Interviewer: What surface does this 76-residue minibinder cover on its target, a VRR-NUC domain-containing protein from a marine sediment metagenome?

The target sequence is: MSETQIVREIIRQLKKAGGDGYHVHGSTMQRAGEPDIDGSYPSSDGEWLHLKIEVKTATGVATLLQLYRLEEYRKRGYTTGVVRSWVDVLKLIRRANVNNTNHRR

The starting binder is: QEYEYSLEELEEIFRRQIIDQARRNADKMSPSDMKEFQKLLKKLNDDENGGTFSEMLDFFKKKLGVDEDAFVLDLQ

Computed backbone of the complex, before any changes:
Amino acid sequence: MSETQIVREIIRQLKKAGGDGYHVHGSTMQRAGEPDIDGSYPSSDGEWLHLKIEVKTATGVATLLQLYRLEEYRKRGYTTGVVRSWVDVLKLIRRANVNNTNHRR
Amino acid sequence: QEYEYSLEELEEIFRRQIIDQARRNADKMSPSDMKEFQKLLKKLNDDENGGTFSEMLDFFKKKLGVDEDAFVLDLQ
């Protein structure tokens, strides 16, 4: 499955779950290393999780710049991570719901 | 989860890899390339807001043919 196909599937699943998402393309005048998906997911406590997600294929590796961008967003209260599938996104969401509340960030 | 590093730690790792790559490619740098690299390195050390990393990566790609993929956490 290509990186683009994985991005599309994640966005479809976010929308199916009552959230949203869009693919951040390099042609949109974005900073270098900007995460691939800007998204949202409804939290179990009636709040929203705001997502910044880097997408890789099974063999892909995030660059240092990509990891730096994700950490910048994480410090601002986003739910962030490097993912290779929708299952990985669900793991990020589950961890955010357990370890962190949206309204604190 | 592929990383557990603070911004400061990522910055330090990034700077170390930049210096490593410059050493590996030193024989490919013209005198003007070296001046540009030194200017970017000084700017990176003086202004650490993340924008200068992308300028340095662009230098490596355009001048030395080193792609961003050379700068990864597991490059040890």
């Amino acid at each position: 499955m290509s990186e683009t196909q994985i991005v599309r599937e994640i966005i479809r699943q976010l929308k199916k779950a009552g959230g949203d998402g869009y693919h951040v393309h390099g042609s949109t005048m974005q900073r270098a290393g900007e995460p691939d998906i800007d998204g949202s997911y409804p939290s179990s406590d009636g709040e929203w999780l705001h997502l910044k997600i880097e997408v890789k294929t099974a063999t892909g590796v995030a660059t240092l710049l990509q990891l730096y961008r994700l950490e910048e967003y994480r410090k601002r209260g986003y739910t962030t991570g490097v993912v290779r599938s929708w299952v990985d996104v669900l793991k990020l969401i589950r961890r955010a719901n357990v370890n962190n509340t949206n309204h604190r960030r | 989860q592929e990383y557990e590093y603070s911004l400061e730690e990522l910055e330090e790792i990034f700077r170390r890899q930049i210096i490593d790559q410059a050493r590996r490619n030193a024989d490919k740098m013209s005198p003007s390339d070296m001046k540009e690299f030194q200017k970017l390195l000084k700017k990176l050390n003086d202004d650490e807001n993340g924008g200068t990393f992308s300028e340095m990566l662009d230098f490596f790609k355009k001048k030395l043919g080193v792609d961003e993929d050379a700068f990864v956490l597991d490059l040890q």

Designer: Mainly a target helix that presents Leu64, Leu65, Leu67 and Tyr68, followed by the charged Glu71, Glu72 and Lys75, along with the loop leading into it. Every structure and binding effect here comes from computational prediction, so each is a plausible estimate with no measurement behind it.

Interviewer: In E68A, the binder's loop residue Glu68, which touches and hydrogen-bonds to target Thr63, becomes alanine. How does this mutant stack up against the start?

Designer: Behind it in predicted binding. Alanine only grazes Thr63 and its side chain cannot hydrogen-bond, which may explain the loss. The start remains the current lead.

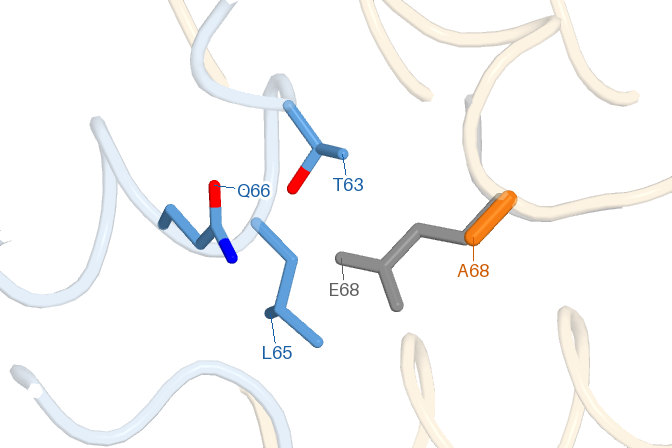
E68A is shown near target Thr63, Leu65 and Gln66, with the old side chain gray, the new one orange and target residues blue. Each close-up shows one of several predicted models, with close polar atoms joined by dashes; the description keeps to bonds found in a majority of the models.

Interviewer: The binder's loop residue Glu2 brushes target Val82, and Ser54 in its third helix brushes target Ala32 and Leu65. Explain what E2Q with S54M does.

Designer: It impairs predicted binding. Gln2 rests on target Leu92 and Arg95, and Met54 on Ala32 and Leu65, but binder Phe14 loses Leu65 and binder Glu68 loses target Thr63. The new contacts may displace more useful ones.

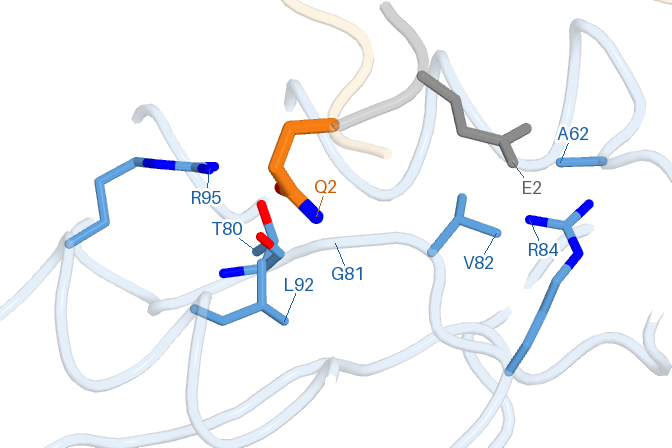
E2Q is shown near target Val82, Arg84, Leu92 and Arg95.

Interviewer: The binder's loop residue Tyr3 lies against target Leu67, while Glu11 in its first helix touches and hydrogen-bonds to target Tyr68. Any binding penalty from Y3N with E11G?

Designer: None; it's a predicted bonus, and this becomes the current lead. Asn3 hydrogen-bonds to target Glu71, and Gly11 hardly reaches Tyr68. Binder Phe53 now meets Tyr68, and binder Glu68 meets target Leu65. Removing a side chain may let the third helix approach, though neither replacement can be credited alone.

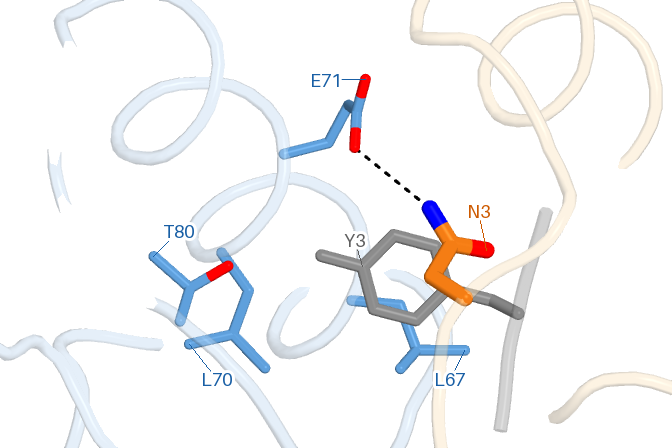
Y3N is shown near target Leu67 and Glu71.

Interviewer: In the binder's first helix, Gly11 skims target Tyr68 and Phe14 covers target Leu64 and Leu65. How does G11F with F14D compare with the current lead?

Designer: Far behind it in the prediction, with no reliable bound arrangement. Aspartate would put a charge against two leucines, and phenylalanine may crowd Tyr68.

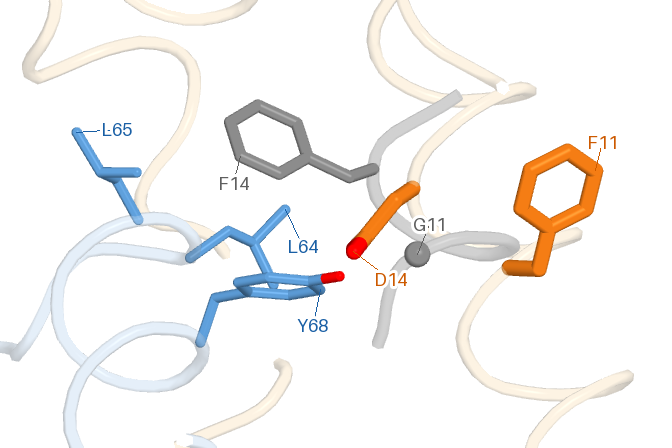
G11F and F14D are overlaid on the lead's pose near target Leu64, Leu65 and Tyr68.

Interviewer: Binder Leu10, next to that glycine, contacts target Leu67, Tyr68 and Glu71. What does L10A with G11L do?

Designer: It greatly impairs predicted binding, and the binder cannot be placed with confidence. Alanine probably leaves a hydrophobic gap, while leucine adds bulk where there may be little room.

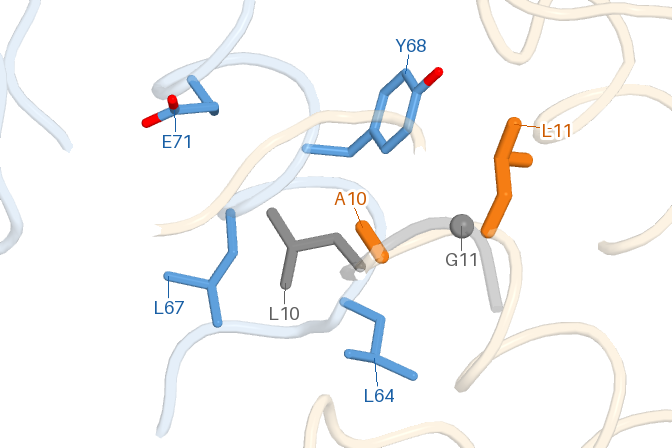
L10A and G11L are overlaid on the lead's pose near target Leu67, Tyr68 and Glu71.

Interviewer: In the binder's loops, Glu4 has no lasting target contact, while Glu68 hydrogen-bonds to target Thr63 and touches Leu65 too. Any penalty from E4D with E68A?

Designer: None; predicted binding improves, and both are carried forward. Asp4 makes no steady contact and Ala68 only grazes Thr63. Elsewhere, binder Glu2 gains packing with target Val82 and a salt bridge to target Arg84, and binder Glu48 hydrogen-bonds to target Tyr68. Since E68A alone sets the starting design back, its effect seems to depend on the other replacements.

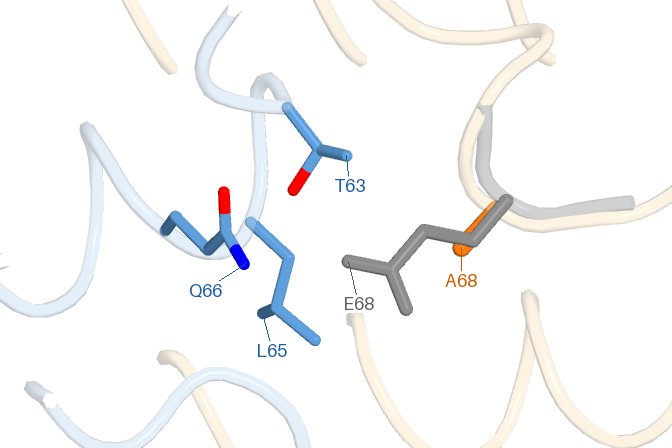
E68A is shown near target Thr63, Leu65 and Gln66.

Interviewer: Gln17 in the binder's first helix leans on target Leu64, and its loop residue Asp74 has no regular partner. Where does Q17I with D74E stand?

Designer: Far behind the current lead, as computed, without a dependable pose. Isoleucine might seem to suit a leucine neighbor, but its branched shape may fit poorly. The contacts do not settle the cause.

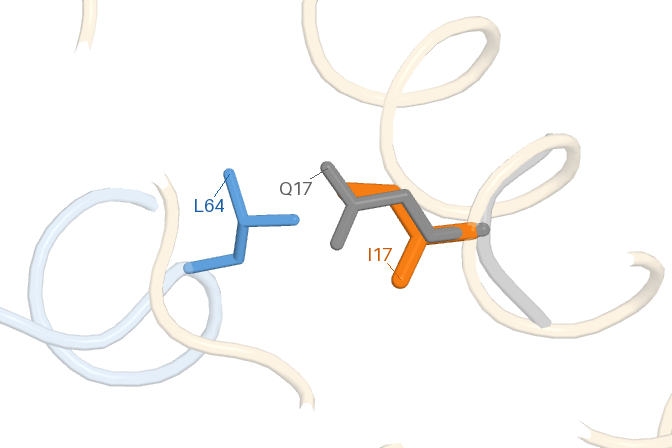
Q17I is overlaid on the lead's pose near target Leu64.

Interviewer: Phe53 in the binder's third helix sits against target Tyr68. Explain what F53L does.

Designer: It sharply impairs modelled binding. Leucine still reaches Tyr68, and binder Asn3 gains contacts with target Gly81 and Val82, but binder Leu10 loses target Glu71. A flat aromatic ring probably supports the tyrosine better.

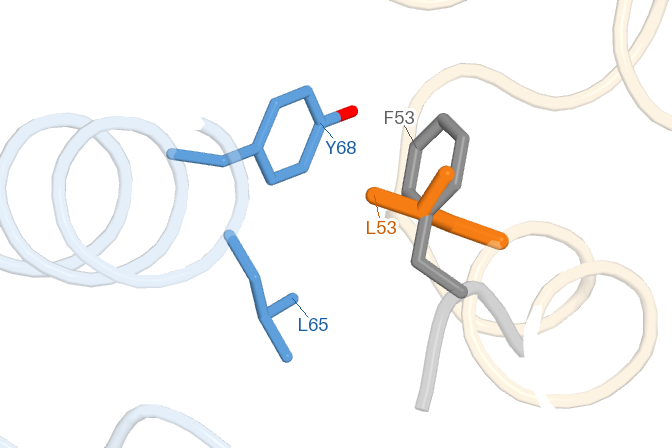
F53L is shown near target Leu65 and Tyr68.

Interviewer: Binder Gly11 is only just in contact with target Tyr68. Any penalty from G11A?

Designer: Yes, a large predicted one. Alanine also barely meets Tyr68, but binder Glu48 loses its hydrogen bond to that tyrosine, and binder Glu2 loses target Val82 and Arg84. Even a methyl group may shift how the binder sits.

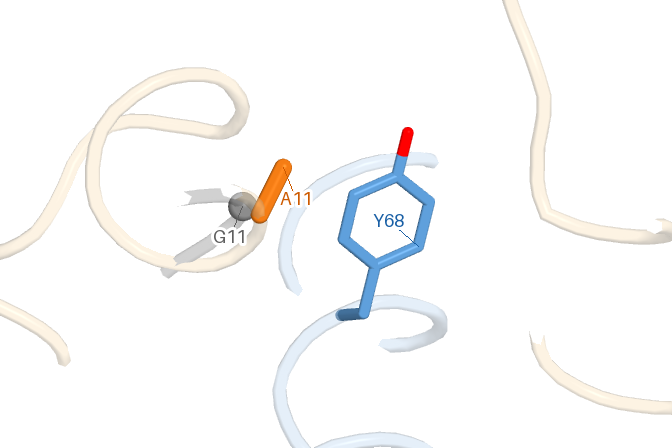
G11A is shown near target Tyr68.

Interviewer: Binder Phe14 covers target Leu64 and Leu65, and Val72 in the binder's tail touches target Val61. How does F14Q with V72E stack up?

Designer: Far behind in expected binding, with no trustworthy placement. Both put polar groups against hydrophobic partners, so either could be responsible.

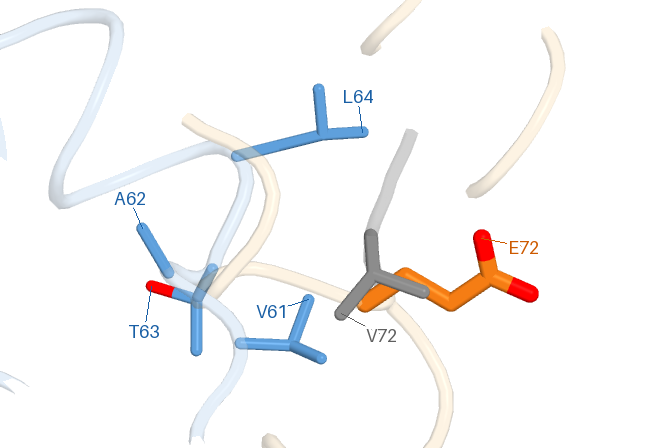
V72E is overlaid on the lead's pose near target Val61 and Thr63.

Interviewer: Glu12 in the binder's first helix has no consistent contact with the target. What does E12R do?

Designer: It enhances predicted binding and joins the current lead. Arg12 has no steady contact either, but binder Asn3 now touches target Gly81 and hydrogen-bonds to the backbone of target Val82, while binder Asp4 forms a salt bridge with target Arg95. The charge reversal seems to act indirectly, by a route the contacts do not reveal.

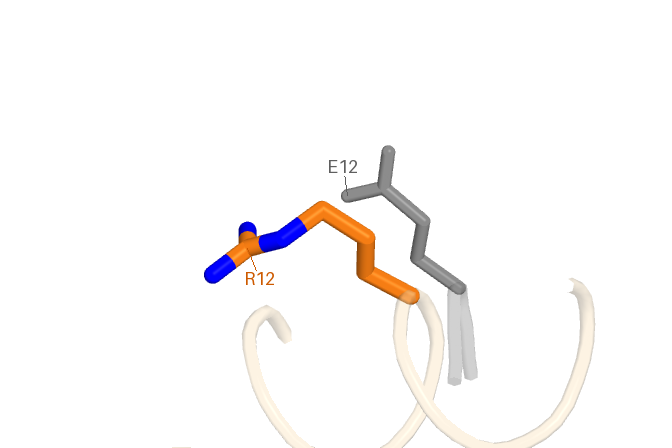
E12R is shown with no target residue close enough to draw.

Interviewer: F14Y adds a hydroxyl to the binder ring covering target Leu64 and Leu65. Is there a binding penalty?

Designer: Yes, a heavy one in the prediction, and no convincing pose emerges. Burying a hydroxyl among leucines probably strips it of water without supplying a hydrogen-bond partner.

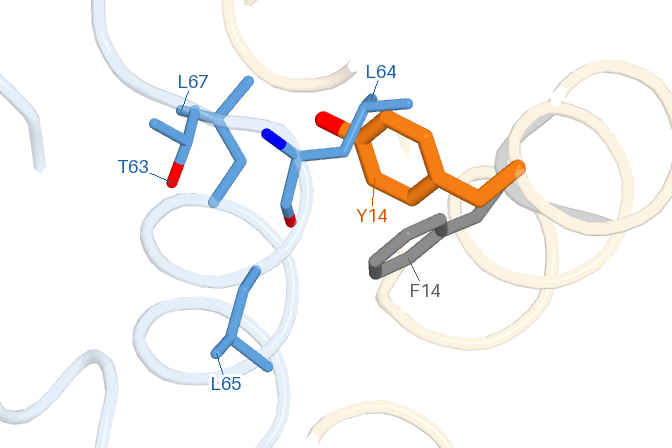
F14Y is overlaid on the lead's pose near target Leu64 and Leu65.

Interviewer: Leu7 in the binder's first helix contacts target Tyr68, Glu71, Glu72 and Lys75. How does L7I compare with the current lead?

Designer: Far behind it in computed binding. Isoleucine keeps those partners, but binder Phe71 loses its packing against target Leu64. Branching nearer the backbone may disturb the helix or tilt the binder.

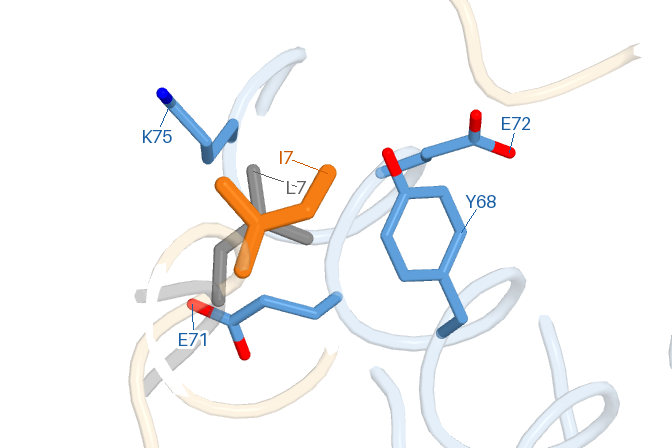
L7I is shown near target Tyr68, Glu71, Glu72 and Lys75.

Interviewer: Binder Ser54 lightly contacts target Ala32, Leu65 and Arg69. In the binder's tail, Phe71 rests on target Leu64, and their backbones share a hydrogen bond. Explain what S54H with F71W does.

Designer: It strongly impairs predicted binding. His54 hydrogen-bonds to Arg69, and Trp71 keeps the backbone bond but loses the packing. Binder Glu48 also loses target Tyr68, and binder Glu2 loses target Leu67. Either larger side chain may push the surfaces out of alignment.

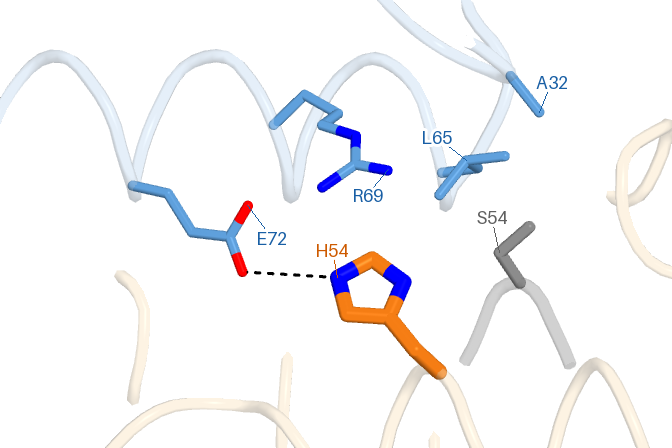
S54H is shown near target Ala32, Leu65 and Arg69.

Interviewer: The binder's loop residue Ser6 grazes target Glu71, and its Leu10 lies against target Leu67, Tyr68 and Glu71. Any penalty from S6T with L10N?

Designer: Yes, a severe predicted penalty, with the binder's position left uncertain. A polar asparagine in a hydrophobic contact is the likelier cause, although the threonine may contribute.

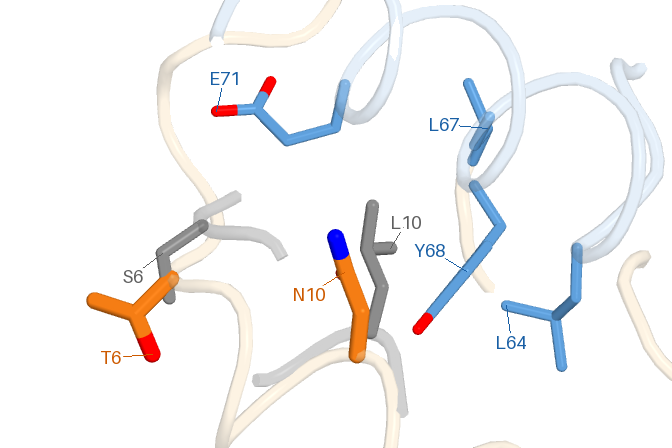
S6T and L10N are overlaid on the lead's pose near target Leu67, Tyr68 and Glu71.

Interviewer: Binder Gly11 skims target Tyr68, and binder Val72 touches target Val61. How does G11E with V72T stack up?

Designer: Far behind the current lead, as modelled. Thr72 still touches Val61, and the restored Glu11 again contacts and hydrogen-bonds to Tyr68. However, binder Glu48 loses that tyrosine and binder Glu2 loses target Leu67. Glu11 may compete with Glu48, though V72T could also matter.

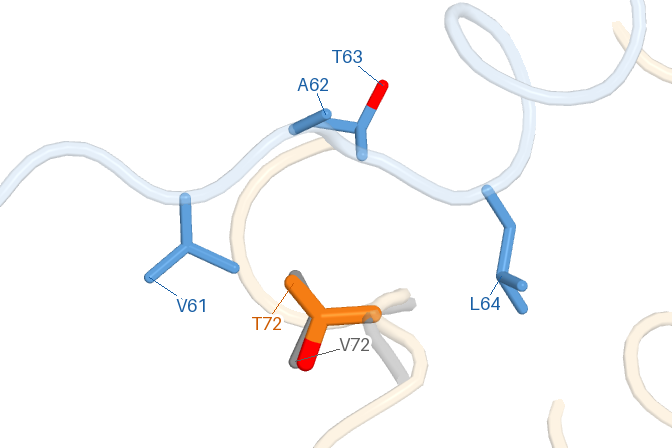
V72T is shown near target Val61 and Thr63.

Interviewer: Binder Leu10 meets target Leu67, Tyr68 and Glu71, and binder Phe14 meets target Leu64 and Leu65. What does L10Y with F14L do?

Designer: It greatly impairs expected binding, although both positions keep their partners. Binder Phe53 gains Leu65, and binder Ser54 hydrogen-bonds to target Ala32 and Arg69. Meanwhile, binder Glu2 loses target Leu67 and Arg84, and binder Asn3 loses target Gly81. Redistributing the bulk may rock the binder toward its third helix.

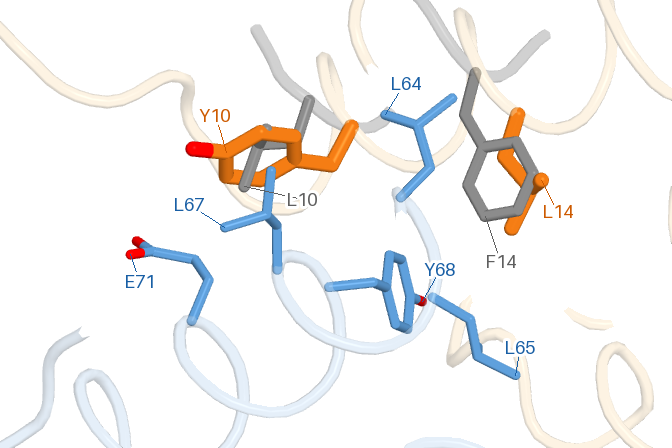
L10Y and F14L are shown near target Leu64, Leu65, Leu67 and Tyr68.

Interviewer: Binder Leu7 sits among target Tyr68, Glu71, Glu72 and Lys75, while the binder's loop residue Asn49 brushes Tyr68 and Glu72. Any penalty from L7F with N49I?

Designer: Yes, a large computed one. Phe7 keeps the same neighbors, Ile49 rests on Tyr68, and binder Phe53 and Val72 gain contacts. Yet binder Leu10, Phe14 and Gln17 lose target Glu71, Leu65 and Leu64, respectively. The added bulk may lift the first helix.

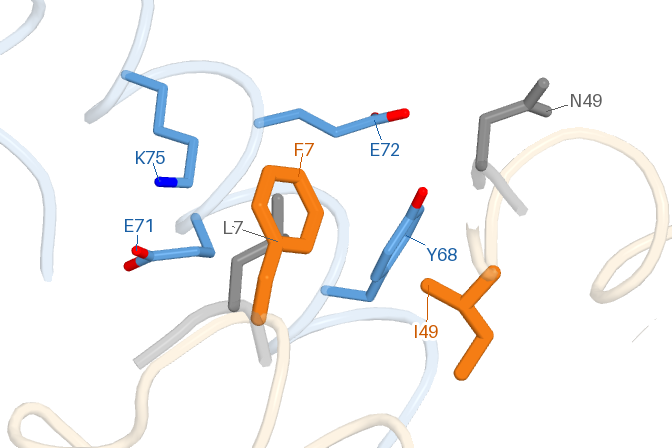
L7F and N49I are shown near target Tyr68, Glu71, Glu72 and Lys75.

Interviewer: Binder Glu2 touches target Leu67 and Val82 and forms a salt bridge with Arg84. Binder Asn3 touches target Gly81 and Val82, hydrogen-bonding to the latter's backbone. Where does E2S with N3M stand?

Designer: Far behind in predicted binding. Ser2 keeps only Leu67, Met3 has no stable contact, and binder Asp4 loses target Arg95. A new hydrogen bond from the backbone of binder Gly50 to target Arg69 apparently cannot make up for the lost polar contacts.

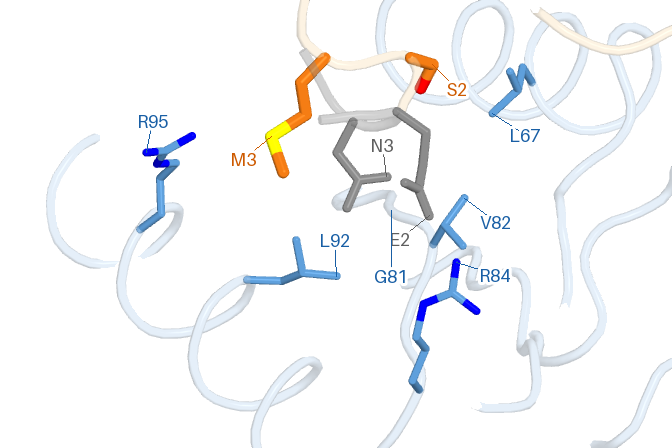
E2S and N3M are shown near target Leu67, Gly81, Val82 and Arg84.

Interviewer: Which design comes out best overall?

Designer: The one carrying Y3N, E4D, E11G, E12R and E68A. Its predicted binding is far better than the start's, and its interface is modelled with confidence.

Its sequence is: QENDYSLEELGRIFRRQIIDQARRNADKMSPSDMKEFQKLLKKLNDDENGGTFSEMLDFFKKKLGVDADAFVLDLQ

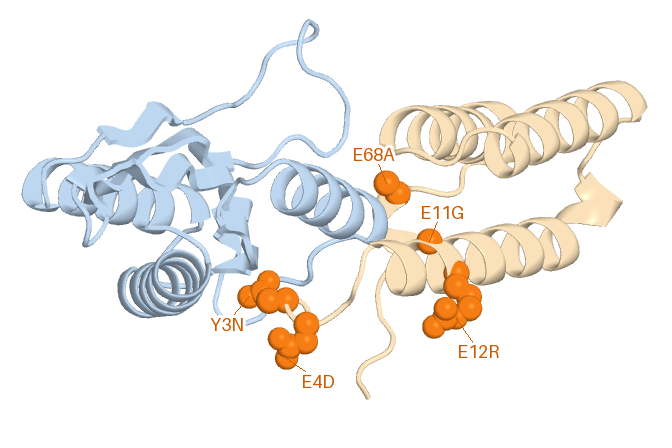
The whole final complex is shown with the target pale blue, the binder pale orange and side chains that differ from the start as orange spheres.

Interviewer: What does this target want from a binder?

Designer: The predictions favor a closely fitted hydrophobic face over target Leu64, Leu65, Leu67 and Tyr68. On the binder, that means leucines at 7 and 10 and phenylalanines at 14 and 53, supported by Ile13, Gln17 and Leu57. The binder's Phe71, Val72 and Leu73 extend that face, with Phe71 adding a backbone hydrogen bond. Glycine is favored at binder position 11, probably because it leaves room for binder Glu48 and Phe53 around target Tyr68.

At the edge, they favor acidic binder residues at 2 and 4 for target Arg84 and Arg95, and asparagine at 3 for the backbone of target Val82. Binder Arg12 appears to help indirectly.

They disfavor polar groups in the hydrophobic face, added bulk at position 11, and even modest changes such as L7I, F14Y and F53L. Several mutants gain contacts and still fall behind in predicted binding, so a new contact has to be weighed against those it displaces.